The target is a TusA-related sulfurtransferase from Bacillota.

Target sequence: MTKQEFLKKIDTDKLNIGEYIIILDKLSDAPLVLGCVYDQGVWNVYETRERGGHFIIKKIDNEDEAFDYFYKIVLSQHNRLNN

Starting antibody Fv, with heavy (HC) and light (LC) chains each numbered sequentially: VH: EVQLVQSGAEVKKPGSSVKVSCKASGYTFNDHDISWVRQAPGQGLEWMGVILTIYDVTNYAQKFQGRVTITADESTSTAYMELSSLRSEDTAVYYCARGSKKIPGLLDYWGQGTLVTVSS VL: NFMLTQPHSVSESPGKTVTISCTRSSGSIDSNFLQWYQQRPGSAPTTVIYEGKYRPSGVPDRFSGSIDSSSNSASLTISGLKTEDEADYYCQSYDYETYPIVFGGGTKLTVL

Backbone model:
Amino acid sequence: MTKQEFLKKIDTDKLNIGEYIIILDKLSDAPLVLGCVYDQGVWNVYETRERGGHFIIKKIDNEDEAFDYFYKIVLSQHNRLNN
Amino acid sequence: EVQLVQSGAEVKKPGSSVKVSCKASGYTFNDHDISWVRQAPGQGLEWMGVILTIYDVTNYAQKFQGRVTITADESTSTAYMELSSLRSEDTAVYYCARGSKKIPGLLDYWGQGTLVTVSS
Amino acid sequence: NFMLTQPHSVSESPGKTVTISCTRSSGSIDSNFLQWYQQRPGSAPTTVIYEGKYRPSGVPDRFSGSIDSSSNSASLTISGLKTEDEADYYCQSYDYETYPIVFGGGTKLTVL
């Protein structure tokens, strides 16, 4: 899915990711972020931990693949909270 | 009370595979990554790879790409590391180590280590 | 990727002070991602410094860490050396851009 399709799907599906926030416009070091951002020629799927600082989960060249992958990351956090 | 308990020592022949287990207790398994680190006799620590247990996502050091497989089973709170096509230079102590939830990159608890000996 | 370079060995007498260096080969050293581990013979490593300068509970305050940006290096300083400090010491960092955990080569501390 594209970035735009991802934003629509997240708004529709109303996933619960607790205190995590989604940031798509920059590589953020703020606490508890799930992000997917184009930086230095590649899509970076990442998270930040409780004290901040990003950890790259996967680098992906293609936008559709990146946001398909990122949706699975968001869904994993949702499923952890609903168990 | 956090513990990582690894499977026992193994003796393997060249060309075979080994699978080491790491049973975690005293915490919520999917809250922490598990890394595997090895140490050849008289040598330094060498990071092999990590599993992000919550996502079931692995990253491997380039040196081990294609030979290492790291897996996890949340239902048993156990991580596994399998190394294939063993050579004598793979003789080492293999550690599992837990990633800190707060401190990026910190391995805060370690297993006791598993000696794998590869000999003819 | 980057490398972390440590001296192979250091030695000093009981009661004295030793400093172990850890130099990063490329990219800036960052205390937020810099750890020190102690490994006694036959044992798993244990953390003695995290985030460049903080001690876990139970680590004596004679262990301290610092960062020198001008030399792109970290230092582990052990004052009031005891024979029980004889161990291997590893610095470790993390690379956000390549995601591997990187260990220094290790330093053997001998207390004579």
């Amino acid at each position: 899915m594209t970035k735009q399709e991802f934003l629509k799907k997240i708004d529709t599906d109303k996933l619960n990711i607790g205190e995590y926030i989604i940031i798509l416009d920059k590589l953020s070091d703020a606490p508890l972020v799930l992000g997917c951002v184009y930086d230095q020629g590649v899509w970076n799927v990442y998270e930040t931990r409780e004290r901040g600082g990003h950890f790259i989960i996967k680098k992906i060249d293609n936008e559709d693949e990146a946001f398909d992958y990122f949706y699975k990351i968001v869904l994993s956090q949702h499923n952890r909270l609903n168990n | 009370e956090v513990q990582l308990v690894q499977s026992g020592a193994e003796v393997k022949k060249p060309g075979s595979s080994v699978k080491v287990s790491c049973k975690a207790s005293g915490y919520t398994f999917n809250d922490h990554d598990i890394s595997w680190v090895r140490q050849a006799p008289g040598q330094g620590l060498e990071w092999m790879g990590v599993i992000l247990t919550i996502y079931d996502v692995t990253n491997y050091a380039q040196k081990f790409q294609g030979r290492v497989t790291i897996t996890a089973d949340e239902s048993t709170s156990t991580a596994y590391m399998e190394l294939s096509s063993l050579r004598s230079e793979d003789t080492a102590v293999y550690y599992c180590a837990r990633g800190s939830k707060k401190i990026p990159g910190l391995l805060d608890y370690w297993g006791q280590g598993t000696l794998v000996t590869v000999s003819s | 990727n980057f490398m972390l370079t440590q001296p192979h060995s250091v030695s000093e007498s009981p009661g004295k002070t030793v400093t172990i260096s850890c130099t990063r080969s490329s990219g800036s050293i960052d205390s937020n991602f810099l750890q020190w581990y102690q490994q006694r013979p036959g044992s798993a490593p244990t953390t003695v410094i995290y985030e460049g300068k903080y001690r876990p509970s139970g680590v004596p305050d004679r262990f301290s860490g610092s960062i020198d940006s001008s030399s792109n290096s970290a230092s582990l300083t052990i004052s009031g050396l005891k024979t029980e400090d004889e161990a291997d010491y590893y610095c470790q960092s993390y690379d956000y851009e390549t995601y591997p955990i990187v260990f220094g080569g290790g330093t053997k501390l001998t207390v004579l």

All structures and binding outcomes here are computed predictions, and none comes from an assay.

## Variant 1: LC position 99

With Y to D at LC position 99, in CDR-L3, the predicted interaction keeps about the strength of the starting design. The tyrosine only grazes target I56, and the aspartate finds no lasting partner. Elsewhere, HC I54 gains packing against target Q77, while HC S100 loses its backbone hydrogen bond to target R49. The starting design remains the parent.

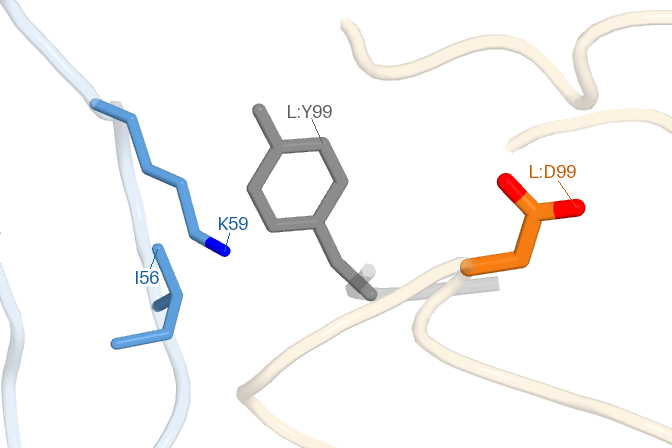
Y to D at LC position 99, with the old side chain gray, the new one orange, and target I56 and K59 blue. Only one of the repeated predictions is pictured each time, with dashes for its possible hydrogen bonds; only those that persist from model to model count as bonds in the text.

## Variant 2: HC position 100 and LC position 96

Together, S to D at HC position 100 (CDR-H3) and Y to S at LC position 96 (CDR-L3) improve predicted binding. HC D100 only brushes target R49, where the serine makes a backbone hydrogen bond. LC S96 keeps the tyrosine's packing against target H54 and adds a main-chain hydrogen bond with target I56.

LC E97 now hydrogen-bonds to target H54, and HC I54 meets target Q77. Target E50 trades packing with HC K101 for a salt bridge with HC K102. The small serine may let CDR-L3 approach the target strand, but neither replacement can be credited alone. Both carry forward.

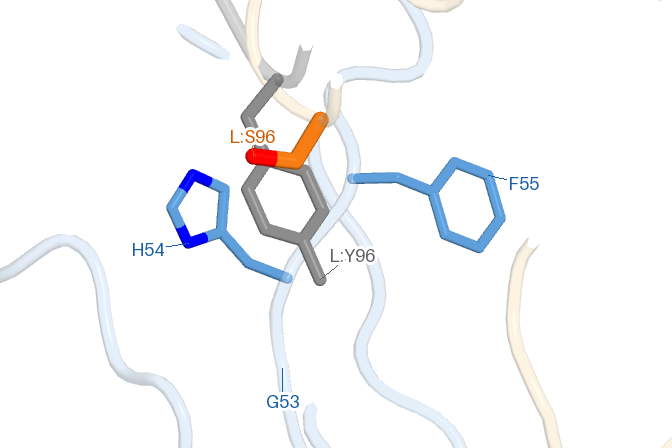
Y to S at LC position 96, with target G53, H54 and F55.

## Variant 3: HC position 55

Y to D at HC position 55, in CDR-H2, is expected to leave the antibody binding far less tightly than the parent. The tyrosine lies against target strand residues E47 and I57 and helix residues I73, S76 and Q77, hydrogen-bonding to E47 and Q77. The variant yields no reliable pose, so lost ring packing and repulsion from target E47 are only inferred causes. The parent stays.

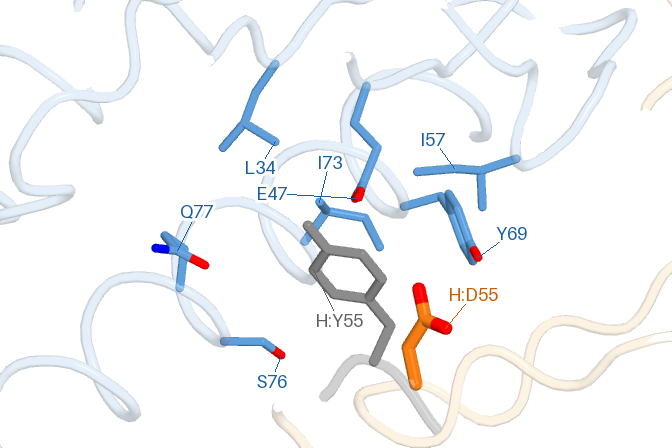
Y to D at HC position 55, with target residues including E47, I57, I73 and Q77.

## Variant 4: HC positions 33 and 55

With D to M at HC position 33 (CDR-H1) and Y to E at HC position 55, the modelled interaction loses a great deal of strength against the parent. The antibody cannot be placed with confidence. Methionine cannot form the aspartate's salt bridge with target R49, and glutamate again substitutes an acid for the ring beside target E47. Their effects cannot be separated, and neither is kept.

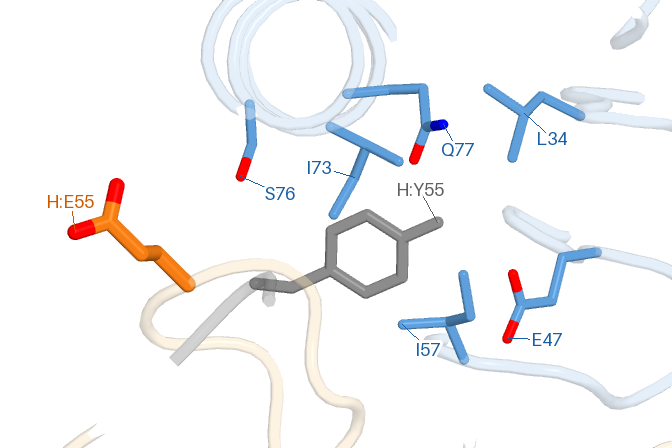
Y to E at HC position 55, with target residues including E47, I57, S76 and Q77.

## Variant 5: LC position 94

Y to V at LC position 94, in CDR-L3, weakens predicted binding. The parent's tyrosine rests against target F55, which valine seems too short to reach. Packing also lapses between HC L52 and target I57 and between LC S96 and target H54. A new salt bridge from LC E97 to target K59 apparently fails to compensate, and the tyrosine stays.

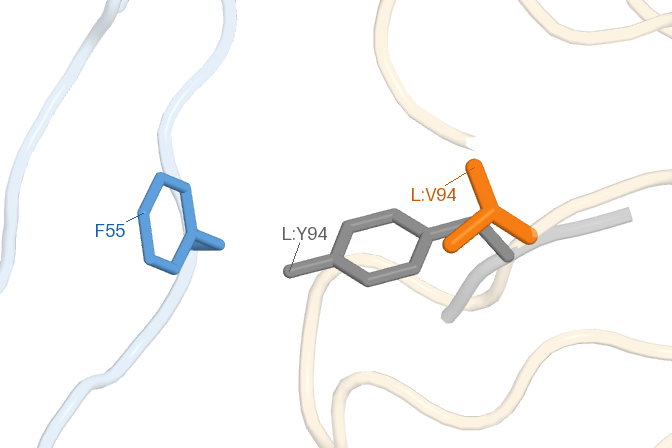
Y to V at LC position 94, with target F55.

## Variant 6: HC position 104

P to V at HC position 104, in CDR-H3, is predicted to leave the antibody binding much more tightly. Proline hardly reaches target G52, whereas valine nestles against target R49, G52 and F55 and forms a main-chain hydrogen bond with R51. Unlike proline, valine has a backbone NH to donate, which may help CDR-H3 pair with this target loop.

HC K102 also gains a main-chain bond with target R51, and LC F33 settles against target G52 and G53. The salt bridge from HC K102 to target E50 and the hydrogen bond from LC E97 to target H54 are lost. This variant becomes the parent.

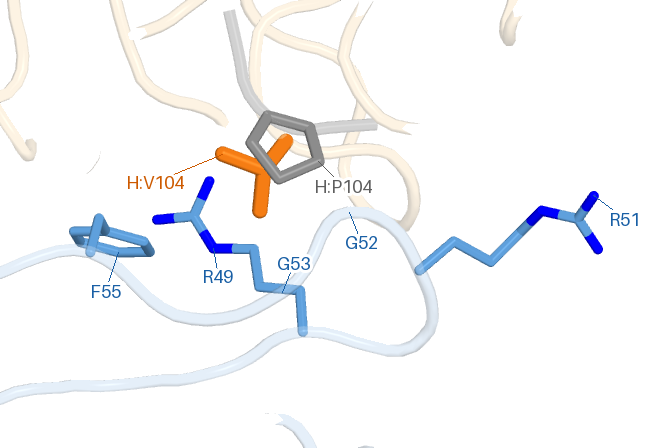
P to V at HC position 104, with target R49, R51, G52, G53 and F55.

## Variant 7: LC position 99

With Y to R at LC position 99, the computed interaction loses strength against the parent. The tyrosine now lies against target F55, but so does the arginine, so the contacts leave the loss unexplained. A positive charge near target R49 may be unfavorable, which would fit the earlier tolerance of aspartate. The replacement is dropped.

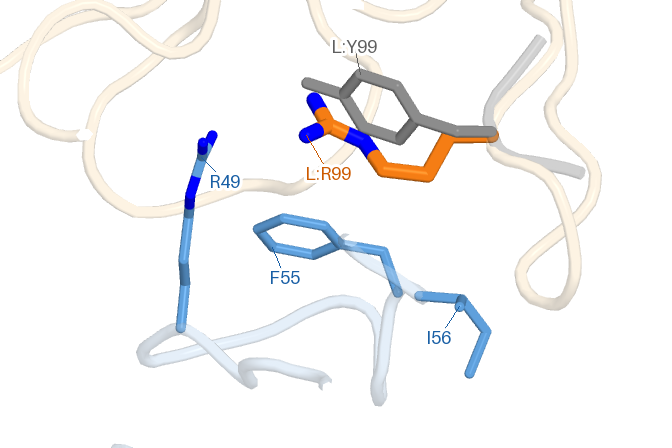
Y to R at LC position 99, with target R49, F55 and I56.

## Variant 8: LC position 98

T to E at LC position 98, in CDR-L3, has essentially no effect on predicted binding. Neither side chain engages the target steadily, which probably explains why the charge matters little. HC V57 picks up packing against target I57, but the parent is retained.

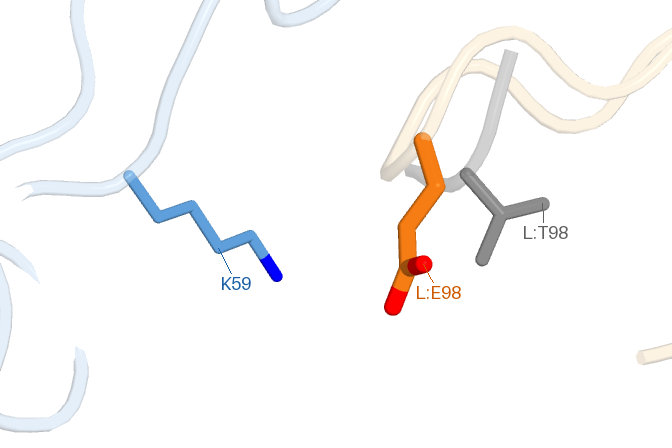
T to E at LC position 98, with target K59.

## Variant 9: LC positions 33 and 99

F to Q at LC position 33 (CDR-L1) and Y to T at LC position 99 are expected to leave binding about as tight as the parent's. Glutamine exchanges the ring's packing against target G52 and G53 for a hydrogen bond to the G52 backbone, while threonine gives up the contact with target F55. LC S96 loses its main-chain bond with target I56, and LC E97 its salt bridge with target K59. The new bond may offset these losses. Neither replacement carries forward.

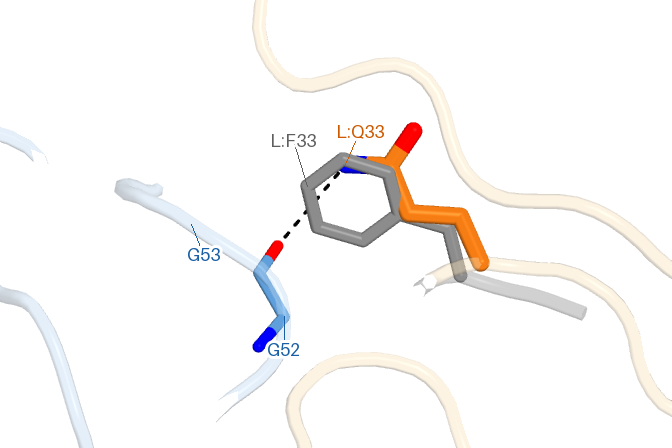
F to Q at LC position 33, with target G52 and G53.

## Variant 10: LC position 54

With Y to A at LC position 54, in CDR-L2, the predicted interaction gains strength over the parent. The tyrosine only skims target R51, and alanine makes no stable contact. LC F33 shifts its packing from target G53 to R51, and LC S96 gains a hydrogen bond to the backbone of target H54. The benefit therefore looks indirect, perhaps because removing the ring lets nearby loops settle. This variant is the new parent.

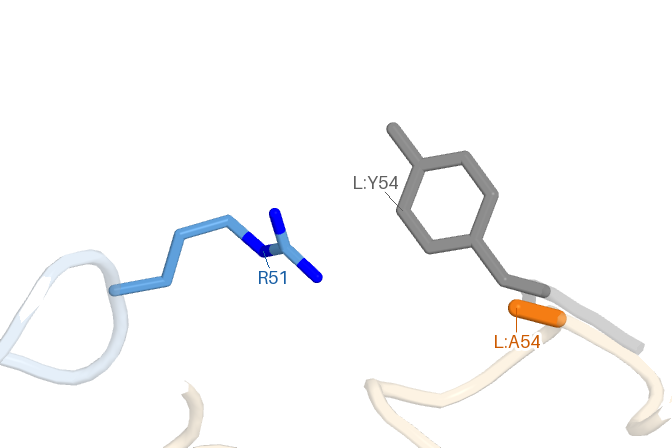
Y to A at LC position 54, with target R51.

## Variant 11: HC position 55

Y to F at HC position 55 weakens modelled binding. Phenylalanine still fits against target E47, I57, I73 and S76, but loses the hydrogen bonds to E47 and Q77 and the packing against Q77. Since only the hydroxyl is removed, its bonds likely add to what the ring provides. The parent stands.

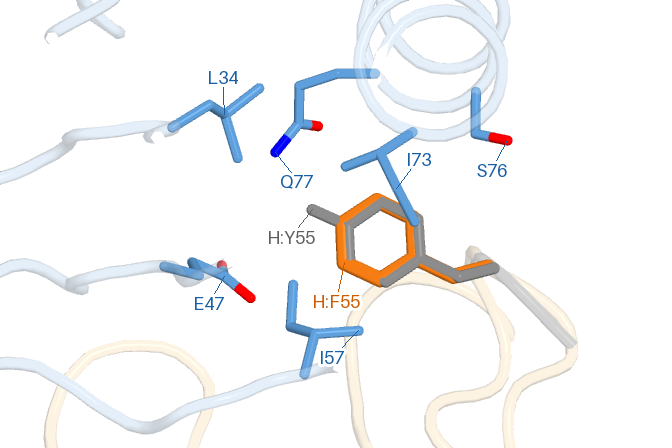
Y to F at HC position 55, with target residues including E47, I73 and Q77.

## Variant 12: HC position 55

Y to R at HC position 55 is predicted to leave the antibody binding far less tightly. Arginine forms a salt bridge with target E47, hydrogen-bonds to S76 and Q77, and touches I73. However, the rest of the tyrosine's packing disappears, HC L52 loses target I57, and HC I54 loses target S76 and Q77. Polar bonds apparently cannot replace the fit of an aromatic ring here, and the tyrosine is kept.

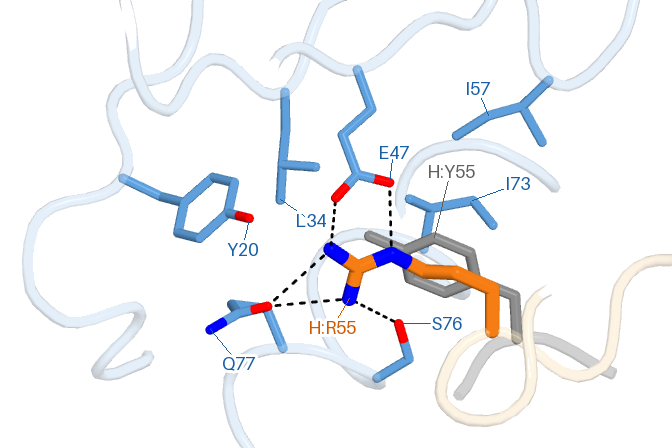
Y to R at HC position 55, with target residues including E47, I73, S76 and Q77.

## Variant 13: LC position 97

With E to R at LC position 97, in CDR-L3, the computed interaction keeps roughly the parent's strength. The salt bridge with target K59 gives way to glancing contact with I56 and K59, and LC S96 loses its hydrogen bond to the target H54 backbone. Tolerance of a charge reversal suggests that this bridge contributes little. The parent is unchanged.

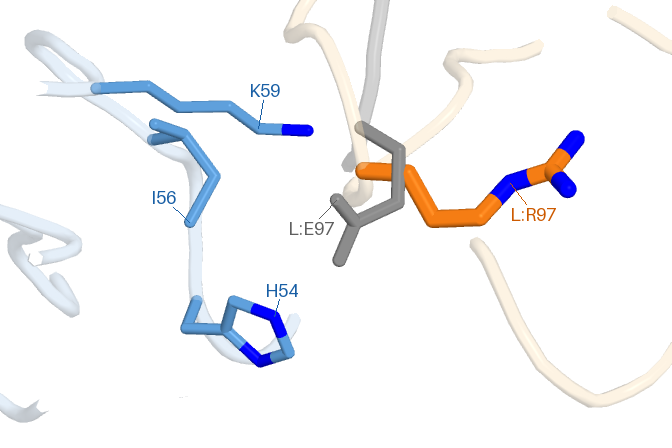
E to R at LC position 97, with target H54, I56 and K59.

## Variant 14: HC position 102

K to A at HC position 102, in CDR-H3, has no appreciable effect on predicted binding. Alanine preserves the main-chain hydrogen bonds with target E50 and R51 and the packing against E50, so this position seems to work mostly through its backbone. The replacement is not adopted.

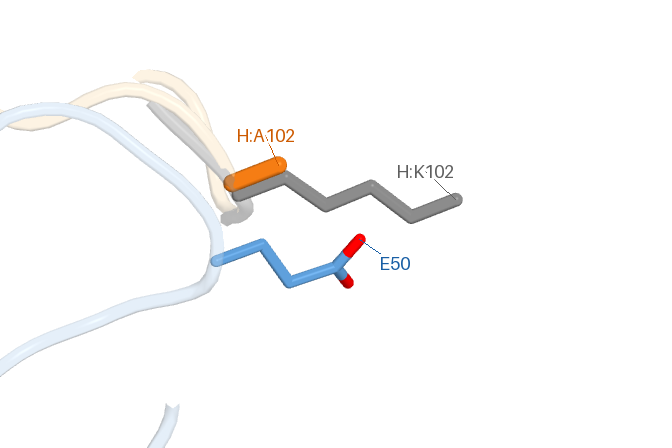
K to A at HC position 102, with target E50.

## Variant 15: HC position 103

I to T at HC position 103, in CDR-H3, is expected to leave the antibody binding about as tightly as the parent. Isoleucine leans against target R51, while threonine hydrogen-bonds to it. Arginine has both an aliphatic stem and polar groups, which may make this an even trade. The parent stays.

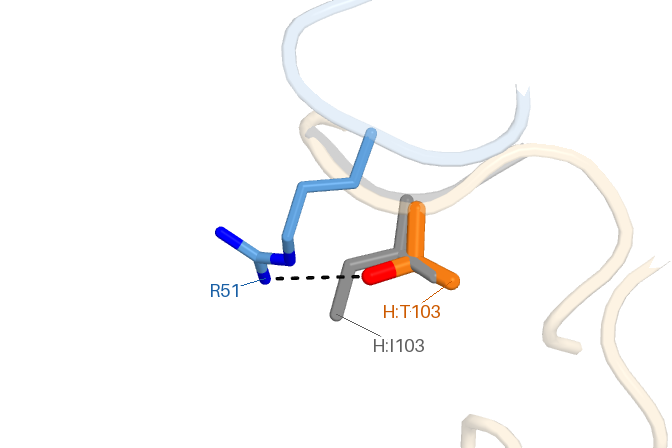
I to T at HC position 103, with target R51.

## What the predictions favor

The best design overall is variant 10, with a confidently modelled interface and far stronger predicted binding than the start. It carries S to D at HC position 100, P to V at HC position 104, Y to A at LC position 54 and Y to S at LC position 96.

Final sequence: VH: EVQLVQSGAEVKKPGSSVKVSCKASGYTFNDHDISWVRQAPGQGLEWMGVILTIYDVTNYAQKFQGRVTITADESTSTAYMELSSLRSEDTAVYYCARGDKKIVGLLDYWGQGTLVTVSS VL: NFMLTQPHSVSESPGKTVTISCTRSSGSIDSNFLQWYQQRPGSAPTTVIYEGKARPSGVPDRFSGSIDSSSNSASLTISGLKTEDEADYYCQSYDSETYPIVFGGGTKLTVL

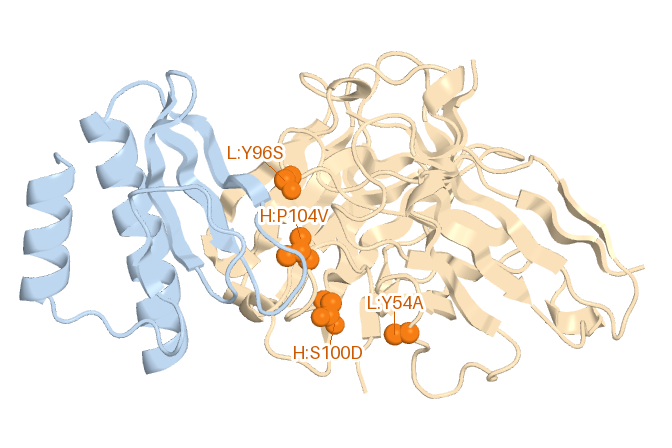
The whole final complex, with the target pale blue, the binder pale orange and the side chains that differ from the start as orange spheres.

The predictions favor an interface anchored at HC positions 55 and 104. HC position 55 needs tyrosine, with its ring against the target's strands and helix and its hydroxyl bonding to target E47 and Q77. HC position 104 favors valine, which combines compact hydrophobic packing with a backbone able to pair with target R51.

In support, the models prefer tyrosine at LC position 94, alanine at LC position 54, and LC S96 together with HC D100. Packing by HC L52 and I54 persists, as do salt bridges from HC D31, HC D33 and LC E51 to target R80, R49 and R51 respectively, though none of these binder residues is tested alone. LC positions 97 and 98 and HC positions 102 and 103 tolerate the replacements tried.

The predictions argue against charged residues or loss of the hydroxyl at HC position 55, proline at HC position 104, valine at LC position 94 and arginine at LC position 99.